Designing a minibinder against a bacterial DksA/TraR zinc finger protein

The site on this target, a bacterial DksA/TraR C4-type zinc finger domain-containing protein, posed a mixed chemical problem. A binder had to cover helical surfaces rich in glutamate, glutamine and serine, along with a leucine-rich patch, and polar groups give up water at a cost unless they find new partners.

Target sequence: MDLEEREELKREILNEMELQENQIESLKKSVKPVAPDNAIGRLTRMEAIGSKAVSEASLNSSRIKLAKLGIALEKIDDPGFGVCIRCSSPIPKGRILLLPESVVCVPCAEAK

Starting binder, 69 residues: SEEDQEKLVKTYREIRRQFNDAMRAVLKKGDDSGENMMILSMLIMRKQMATDYFVAELDRMIAEAAAQQ

The two are predicted to dock like this:
Amino acid sequence: MDLEEREELKREILNEMELQENQIESLKKSVKPVAPDNAIGRLTRMEAIGSKAVSEASLNSSRIKLAKLGIALEKIDDPGFGVCIRCSSPIPKGRILLLPESVVCVPCAEAK
Amino acid sequence: SEEDQEKLVKTYREIRRQFNDAMRAVLKKGDDSGENMMILSMLIMRKQMATDYFVAELDRMIAEAAAQQ
Repeated sequence: MDLEEREELKREILNEMELQENQIESLKKSVKPVAPDNAIGRLTRMEAIGSKAVSEASLNSSRIKLAKLGIALEKIDDPGFGVCIRCSSPIPKGRILLLPESVVCVPCAEAK
Repeated sequence: SEEDQEKLVKTYREIRRQFNDAMRAVLKKGDDSGENMMILSMLIMRKQMATDYFVAELDRMIAEAAAQQ
């Protein structure tokens, strides 16, 4: 991966991290208790309860992704960036571009 | 082929950009209504589904190419 490609990937990682950070802050608000209601609020509360459950799952996923992206950003300038942590083989460039937070090559990703 | 892999990656990066723009618009409103949070959560989920699809397709192409060497 040349310098220009690496700098573009850094920008993409930073953009993804900023988005994840903003998502986390917004989702934290939606996991708070929903206020008690009347009959109209009961319908709104059912939608809010469903949204709360989805928001909690999204919050956990976002925190995990943010952490992995942070590690990728710290390592992107290191000589070992793009090397599979399991087998030390190069991770294909296309896989790095799709999943910059990935630490495994294709064979290791498919292994059980 | 390598050309097909590059096209797939380019397509995904454009789709990711579109998802990110939509999500930023929802986040910029700063509105924590149930409707806006449902839209945000749906965008997050659909973005992850698209990512899973493109990663699986790319991994298949890479494995196939390696087997032909």

All structures and effects described here came from computation, and none from experiment. Each mutant was made from the template, meaning the best design up to that point, and every substitution was in the two-helix binder.

1. Met23 to Ile: predicted binding improved over the starting design. Both side chains lay against target Leu19 and Gln23 from the first helix, so the contacts alone did not explain the gain. The more rigid, branched isoleucine may have filled the same space at a lower cost in flexibility. This mutant became the template.

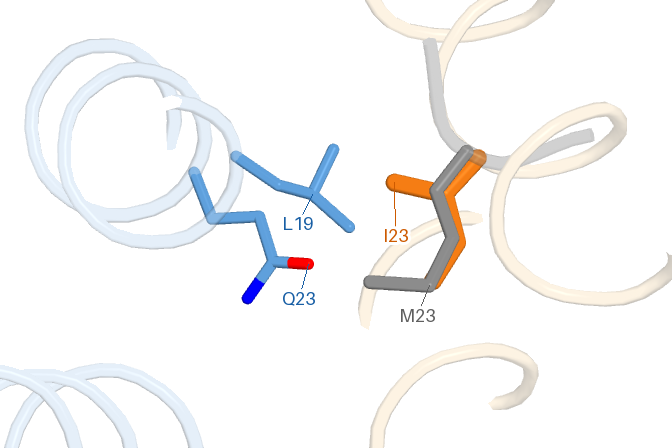
Met23 to Ile beside target Leu19 and Gln23, with the old side chain gray, the new one orange and target residues blue. These views use one predicted model apiece and draw its polar contacts as dashes; a bond that most other predictions lack is treated as absent in the text.

2. Swapping in Arg16 to Tyr, Ser41 to Met and Ile44 to Arg left a weaker predicted binder. Tyr16 hydrogen-bonded to target Glu16 but gave up salt bridges to target Glu12 and Glu16. Met41 met target Leu27 and Ser58, and Arg44 hydrogen-bonded to target Gln23, Ser62 and the Ser58 backbone, while binder Met38 and Leu40 lost their packing. The new contacts apparently did not repay the losses, though no single substitution could be blamed.

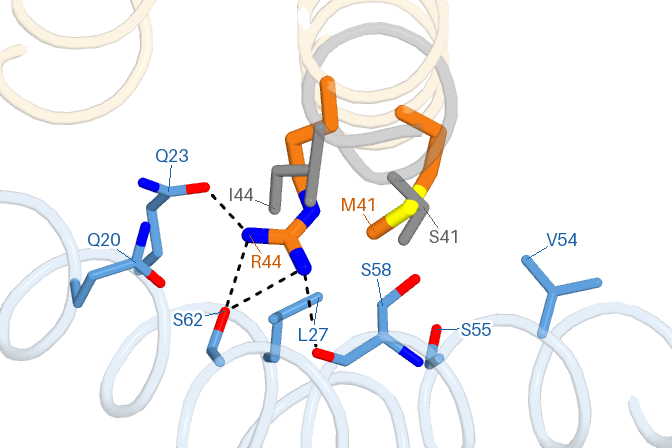
Ile44 to Arg and Ser41 to Met, with target residues including Gln23, Leu27, Ser58 and Ser62.

3. Lys7 to Ala versus the template: equivalent in the prediction. Neither residue held a lasting contact with the target from this first-helix position. Binder Met38 gained packing against target Val54 without evident benefit, and the template was kept.

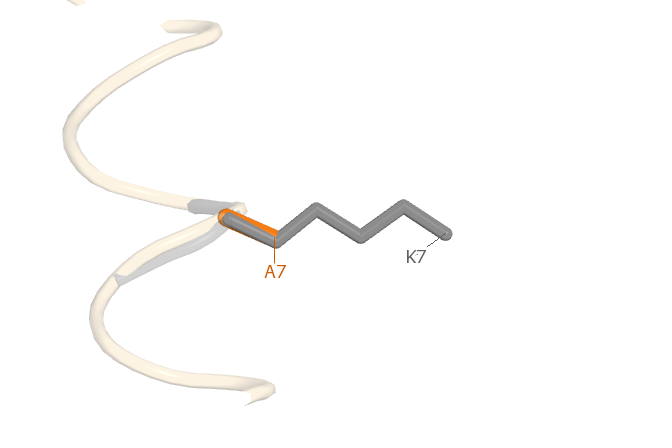
Lys7 to Ala, with no target residue near enough to draw.

4. Next came Leu27 to Met, which left predicted binding alone. Near the end of the first helix, methionine kept leucine's contacts with target Asn22 and Gln23 and also reached Ser26. Target Leu19 gained binder Arg24 as a partner but lost binder Ile23, perhaps an even trade. The substitution was not retained.

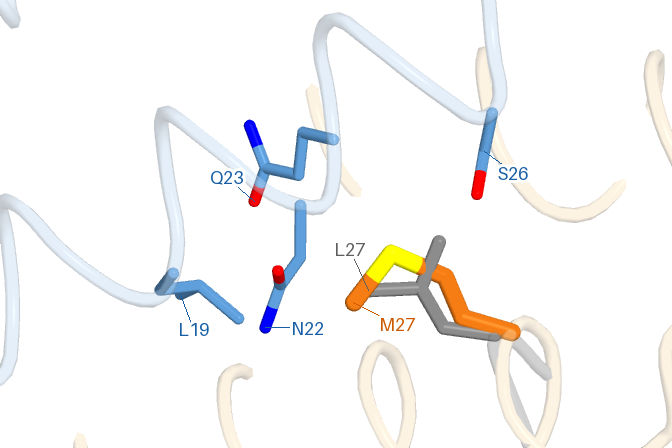
Leu27 to Met beside target Leu19, Asn22, Gln23 and Ser26.

5. The sequence containing Arg24 to Tyr was modelled to bind with unchanged tightness. The first-helix arginine had only grazed target Asn15 and Leu19, whereas tyrosine rested against Leu19. This added hydrophobic contact was seemingly too marginal to matter, and Arg24 stayed.

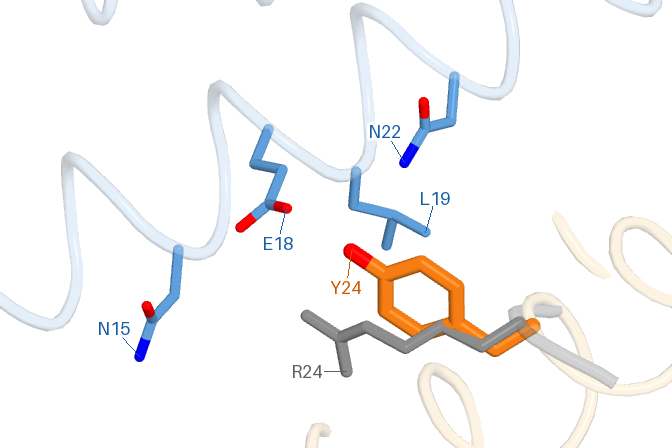
Arg24 to Tyr beside target Asn15, Glu18, Leu19 and Asn22.

6. Relative to the template, Ile23 to Gln weakened the predicted association. Glutamine still touched target Leu19 but no longer target Gln23. Binder Arg16 lost its bridge to target Glu16 and binder Met38 left target Ser51, although binder Met37 gained target Ser26. Together with the first mutant, this suggested that position 23 preferred a compact hydrocarbon to a polar amide, which is costly to bury unpaired.

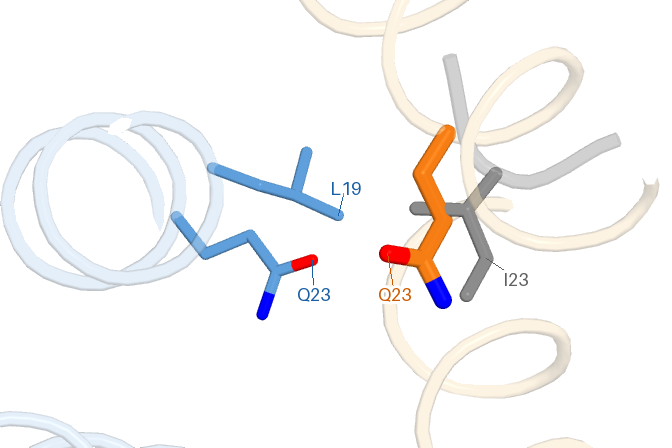
Ile23 to Gln beside target Leu19 and Gln23.

7. Asp31 to Tyr, Leu40 to Thr, Ser41 to Val and Ile44 to Asn: predicted binding deteriorated sharply. The mutant could not be placed reliably on the target, so its contacts were unknown. In the template's second helix, Leu40 had covered target Leu27, and Ile44 target Gln23 and Ser58, while Ser41 made only glancing contact and loop residue Asp31 none that lasted. Making two hydrophobic contact residues polar was a plausible, unproven cause.

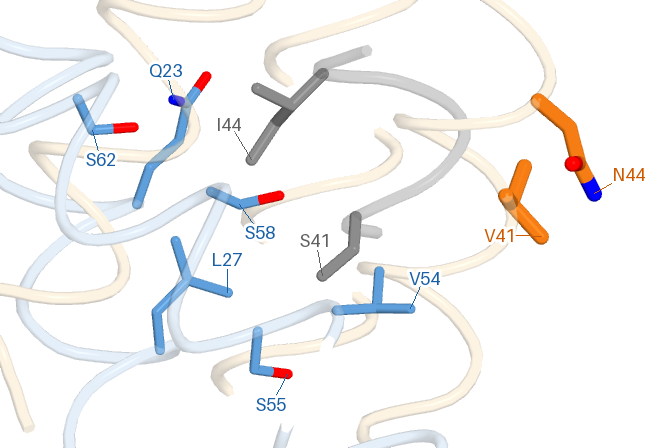
Ile44 to Asn and Ser41 to Val, overlaid on the template's pose, with target residues including Gln23, Leu27 and Ser58.

8. Introducing Gly34 to Asp, Leu58 to Lys and Ala63 to Gly in the second helix produced a far weaker predicted binder. Again, no trustworthy bound arrangement emerged. Binder Leu58 had nestled against target Gly94, Arg95 and Leu98, where lysine would put a positive charge beside an arginine and a hydrophobic surface. Gly34 had only brushed target Ser51 and Ala63 had no steady partner, but the added aspartate or a helix-loosening glycine could also have contributed.

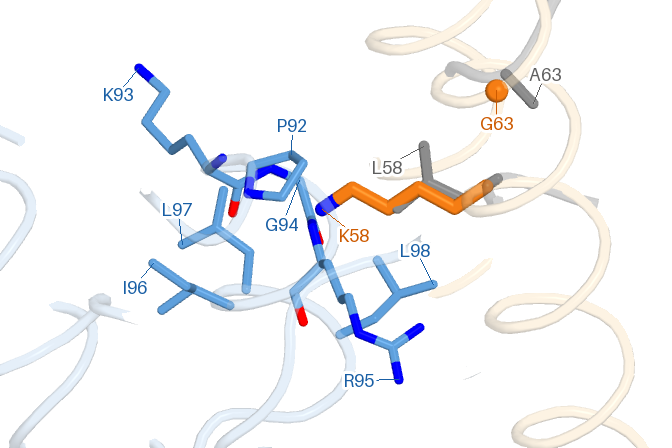
Leu58 to Lys and Ala63 to Gly, overlaid on the template's pose, beside target Pro92 through Leu98.

9. Arg16 to Trp versus the template: weaker in the prediction. Tryptophan leaned on target Glu16 but could not replace arginine's salt bridges to target Glu12 and Glu16. A new contact between binder Met38 and target Val54 did not compensate. This single substitution suggested that the acidic patch favored a positive charge over an aromatic ring, consistent with the earlier Tyr16 mutant.

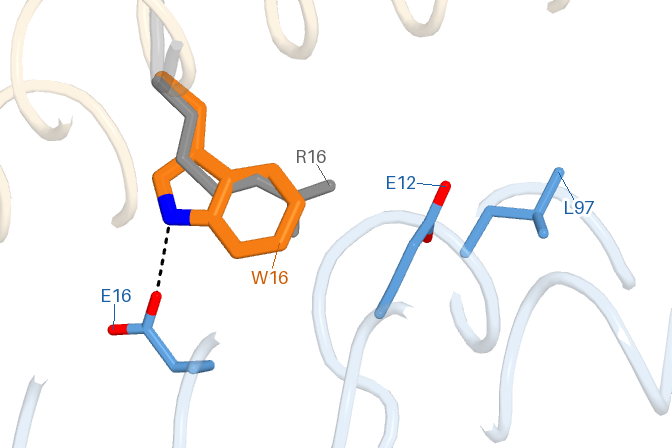
Arg16 to Trp beside target Glu12, Glu16 and Leu97.

10. Then came Tyr12 to Leu, Leu27 to Gln, Asp59 to Ser and Ala63 to Met, which together left predicted binding about the same. Leu12 still met target Leu98, Gln27 traded packing on target Gln23 for a hydrogen bond to Asn22, and Met63 reached target Val106 and Pro107. Ser59 lacked aspartate's bridge to target Arg95. Binder Arg16 lost both its bridges but engaged target Leu98, including its backbone, while binder Arg24 hydrogen-bonded to target Asn15 and binder Ile23 left target Leu19. Gains and losses may have cancelled, and none of the substitutions was kept.

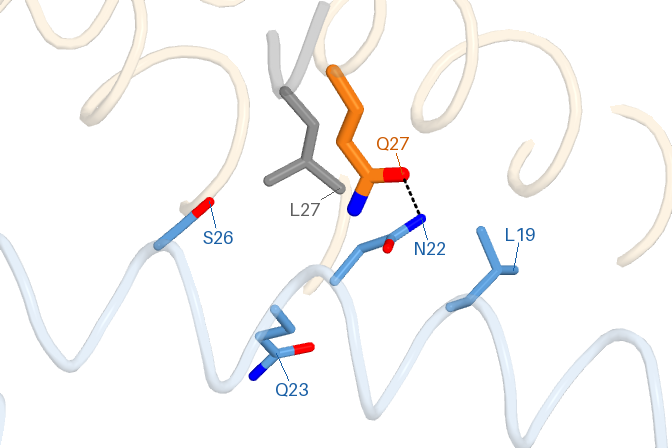
Leu27 to Gln beside target Leu19, Asn22, Gln23 and Ser26.

11. The sequence containing Asp32 to Pro was computed to bind about as tightly as the template. Proline lay against target Lys29, whereas aspartate had no steady contact in this template. The loop seemed to tolerate the rigid ring without profiting from it, and Asp32 remained.

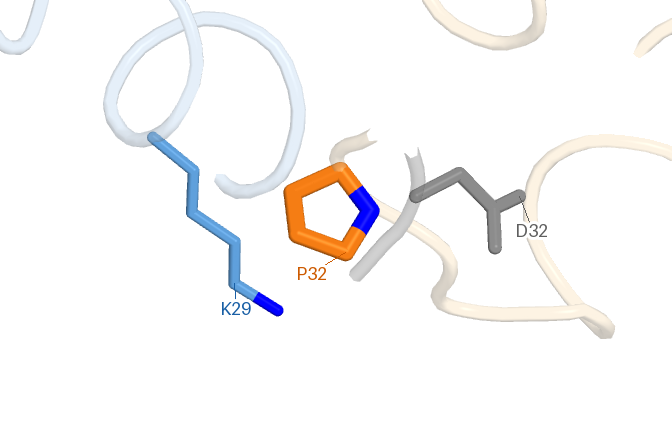
Asp32 to Pro beside target Lys29.

12. Relative to the template, Ala25 to Glu, Gly34 to Asn and Met37 to Gln strengthened the predicted association. Early in the second helix, Gln37 preserved methionine's packing on target Ser30 and added a hydrogen bond to target Ser26. Asn34 skimmed target Ser51, as glycine had, and also Ala48, while position 25 stayed out of contact. Pairing an amide with a serine was a likely explanation, though it was not tested alone. All three substitutions entered the template.

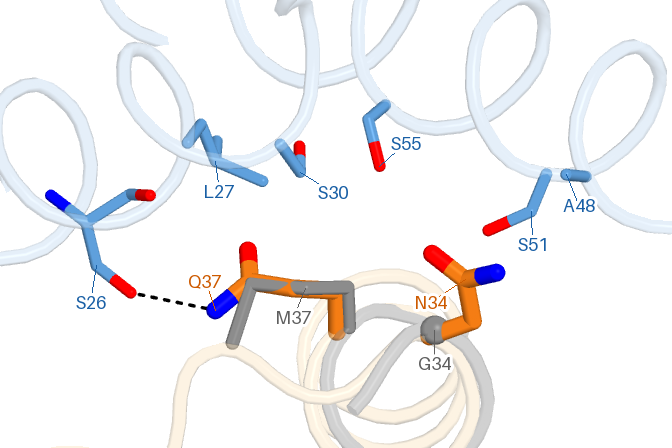
Met37 to Gln and Gly34 to Asn, with target residues including Ser26, Ser30, Ala48 and Ser51.

13. Gln18 to Met: predicted binding held steady. Neither side chain engaged the target from this first-helix position, which probably explained the indifference. The template was unchanged.

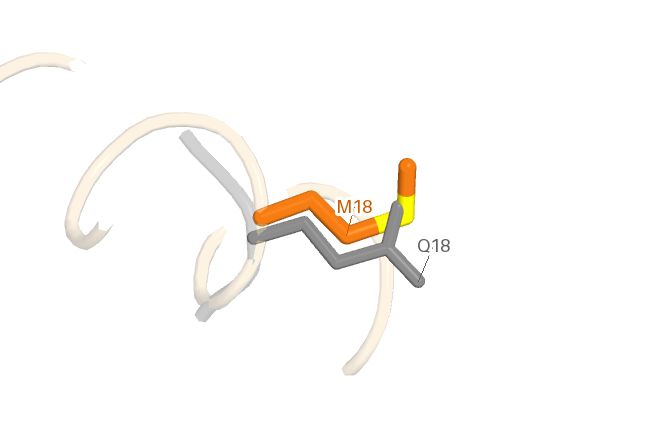
Gln18 to Met, with no target residue within drawing distance.

14. Swapping in Gln5 to Asp, Ser41 to Val, Ile62 to Val and Ala66 to Lys gave a stronger predicted binder. Val41 exchanged serine's hydrogen bond to target Ser58 for packing across target Val54, Ser55 and Ser58. The shorter Val62 kept target Pro92 but lost Val106, and positions 5 and 66 had no lasting contacts before or after. Better filling at position 41 was a plausible cause, although it was never isolated, and valine there had not rescued the seventh mutant. All four substitutions were carried forward.

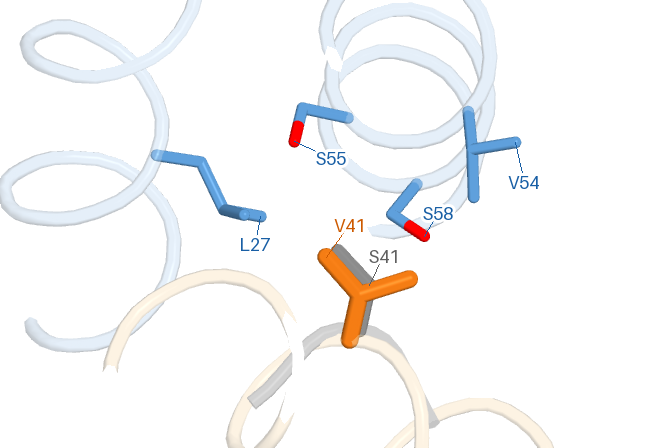
Ser41 to Val beside target Leu27, Val54, Ser55 and Ser58.

15. Glu14 to Ile versus the template: equivalent by computation. This first-helix position had no steady target partner whether charged or hydrophobic, and Glu14 was kept.

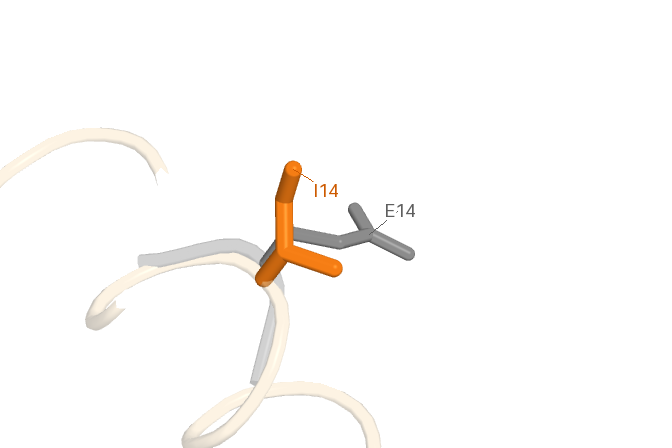
Glu14 to Ile, with no target residue close enough to show.

16. Consider Arg46 to Leu, which left expected binding about where it was. Although next to binder Lys47, an interface residue of the second helix, neither side chain maintained contact with the target. The substitution was not adopted.

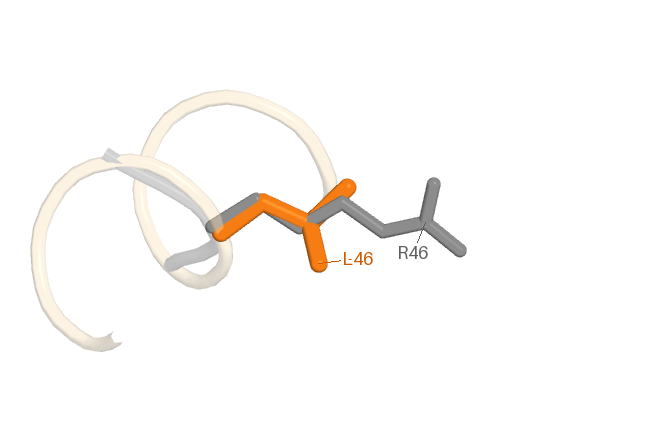
Arg46 to Leu, with no target residue near enough to appear.

The best design was the fourteenth mutant, predicted to bind far better than the start. It carried Gln5 to Asp, Met23 to Ile, Ala25 to Glu, Gly34 to Asn, Met37 to Gln, Ser41 to Val, Ile62 to Val and Ala66 to Lys.

Final sequence: SEEDDEKLVKTYREIRRQFNDAIREVLKKGDDSNENQMILVMLIMRKQMATDYFVAELDRMVAEAKAQQ

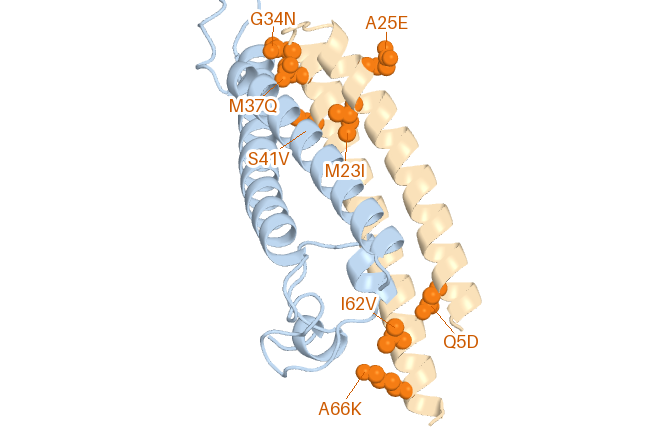
The final complex, with the target pale blue, the binder pale orange and side chains that differ from the start as orange spheres.

The predictions favored a binder that matched each patch's chemistry. The clearest evidence supported arginine at position 16, facing target Glu12 and Glu16, and isoleucine at 23, against target Leu19 and Gln23. Binder Arg13, Asn20 and Lys47 also paired with those glutamates. Combined substitutions pointed less firmly to glutamine at 37 for target Ser26, valine at 41, and hydrophobic side chains at 40, 44 and 58. Binder Val9, Tyr12 and Val55 joined Leu58 around target Leu98.

The predictions disfavored aromatic rings at 16, glutamine at 23, and combinations that put polar or charged residues at 40, 44 or 58. Single substitutions away from the interface, or extra packing at 24, 27 or 32, brought no clear predicted gain.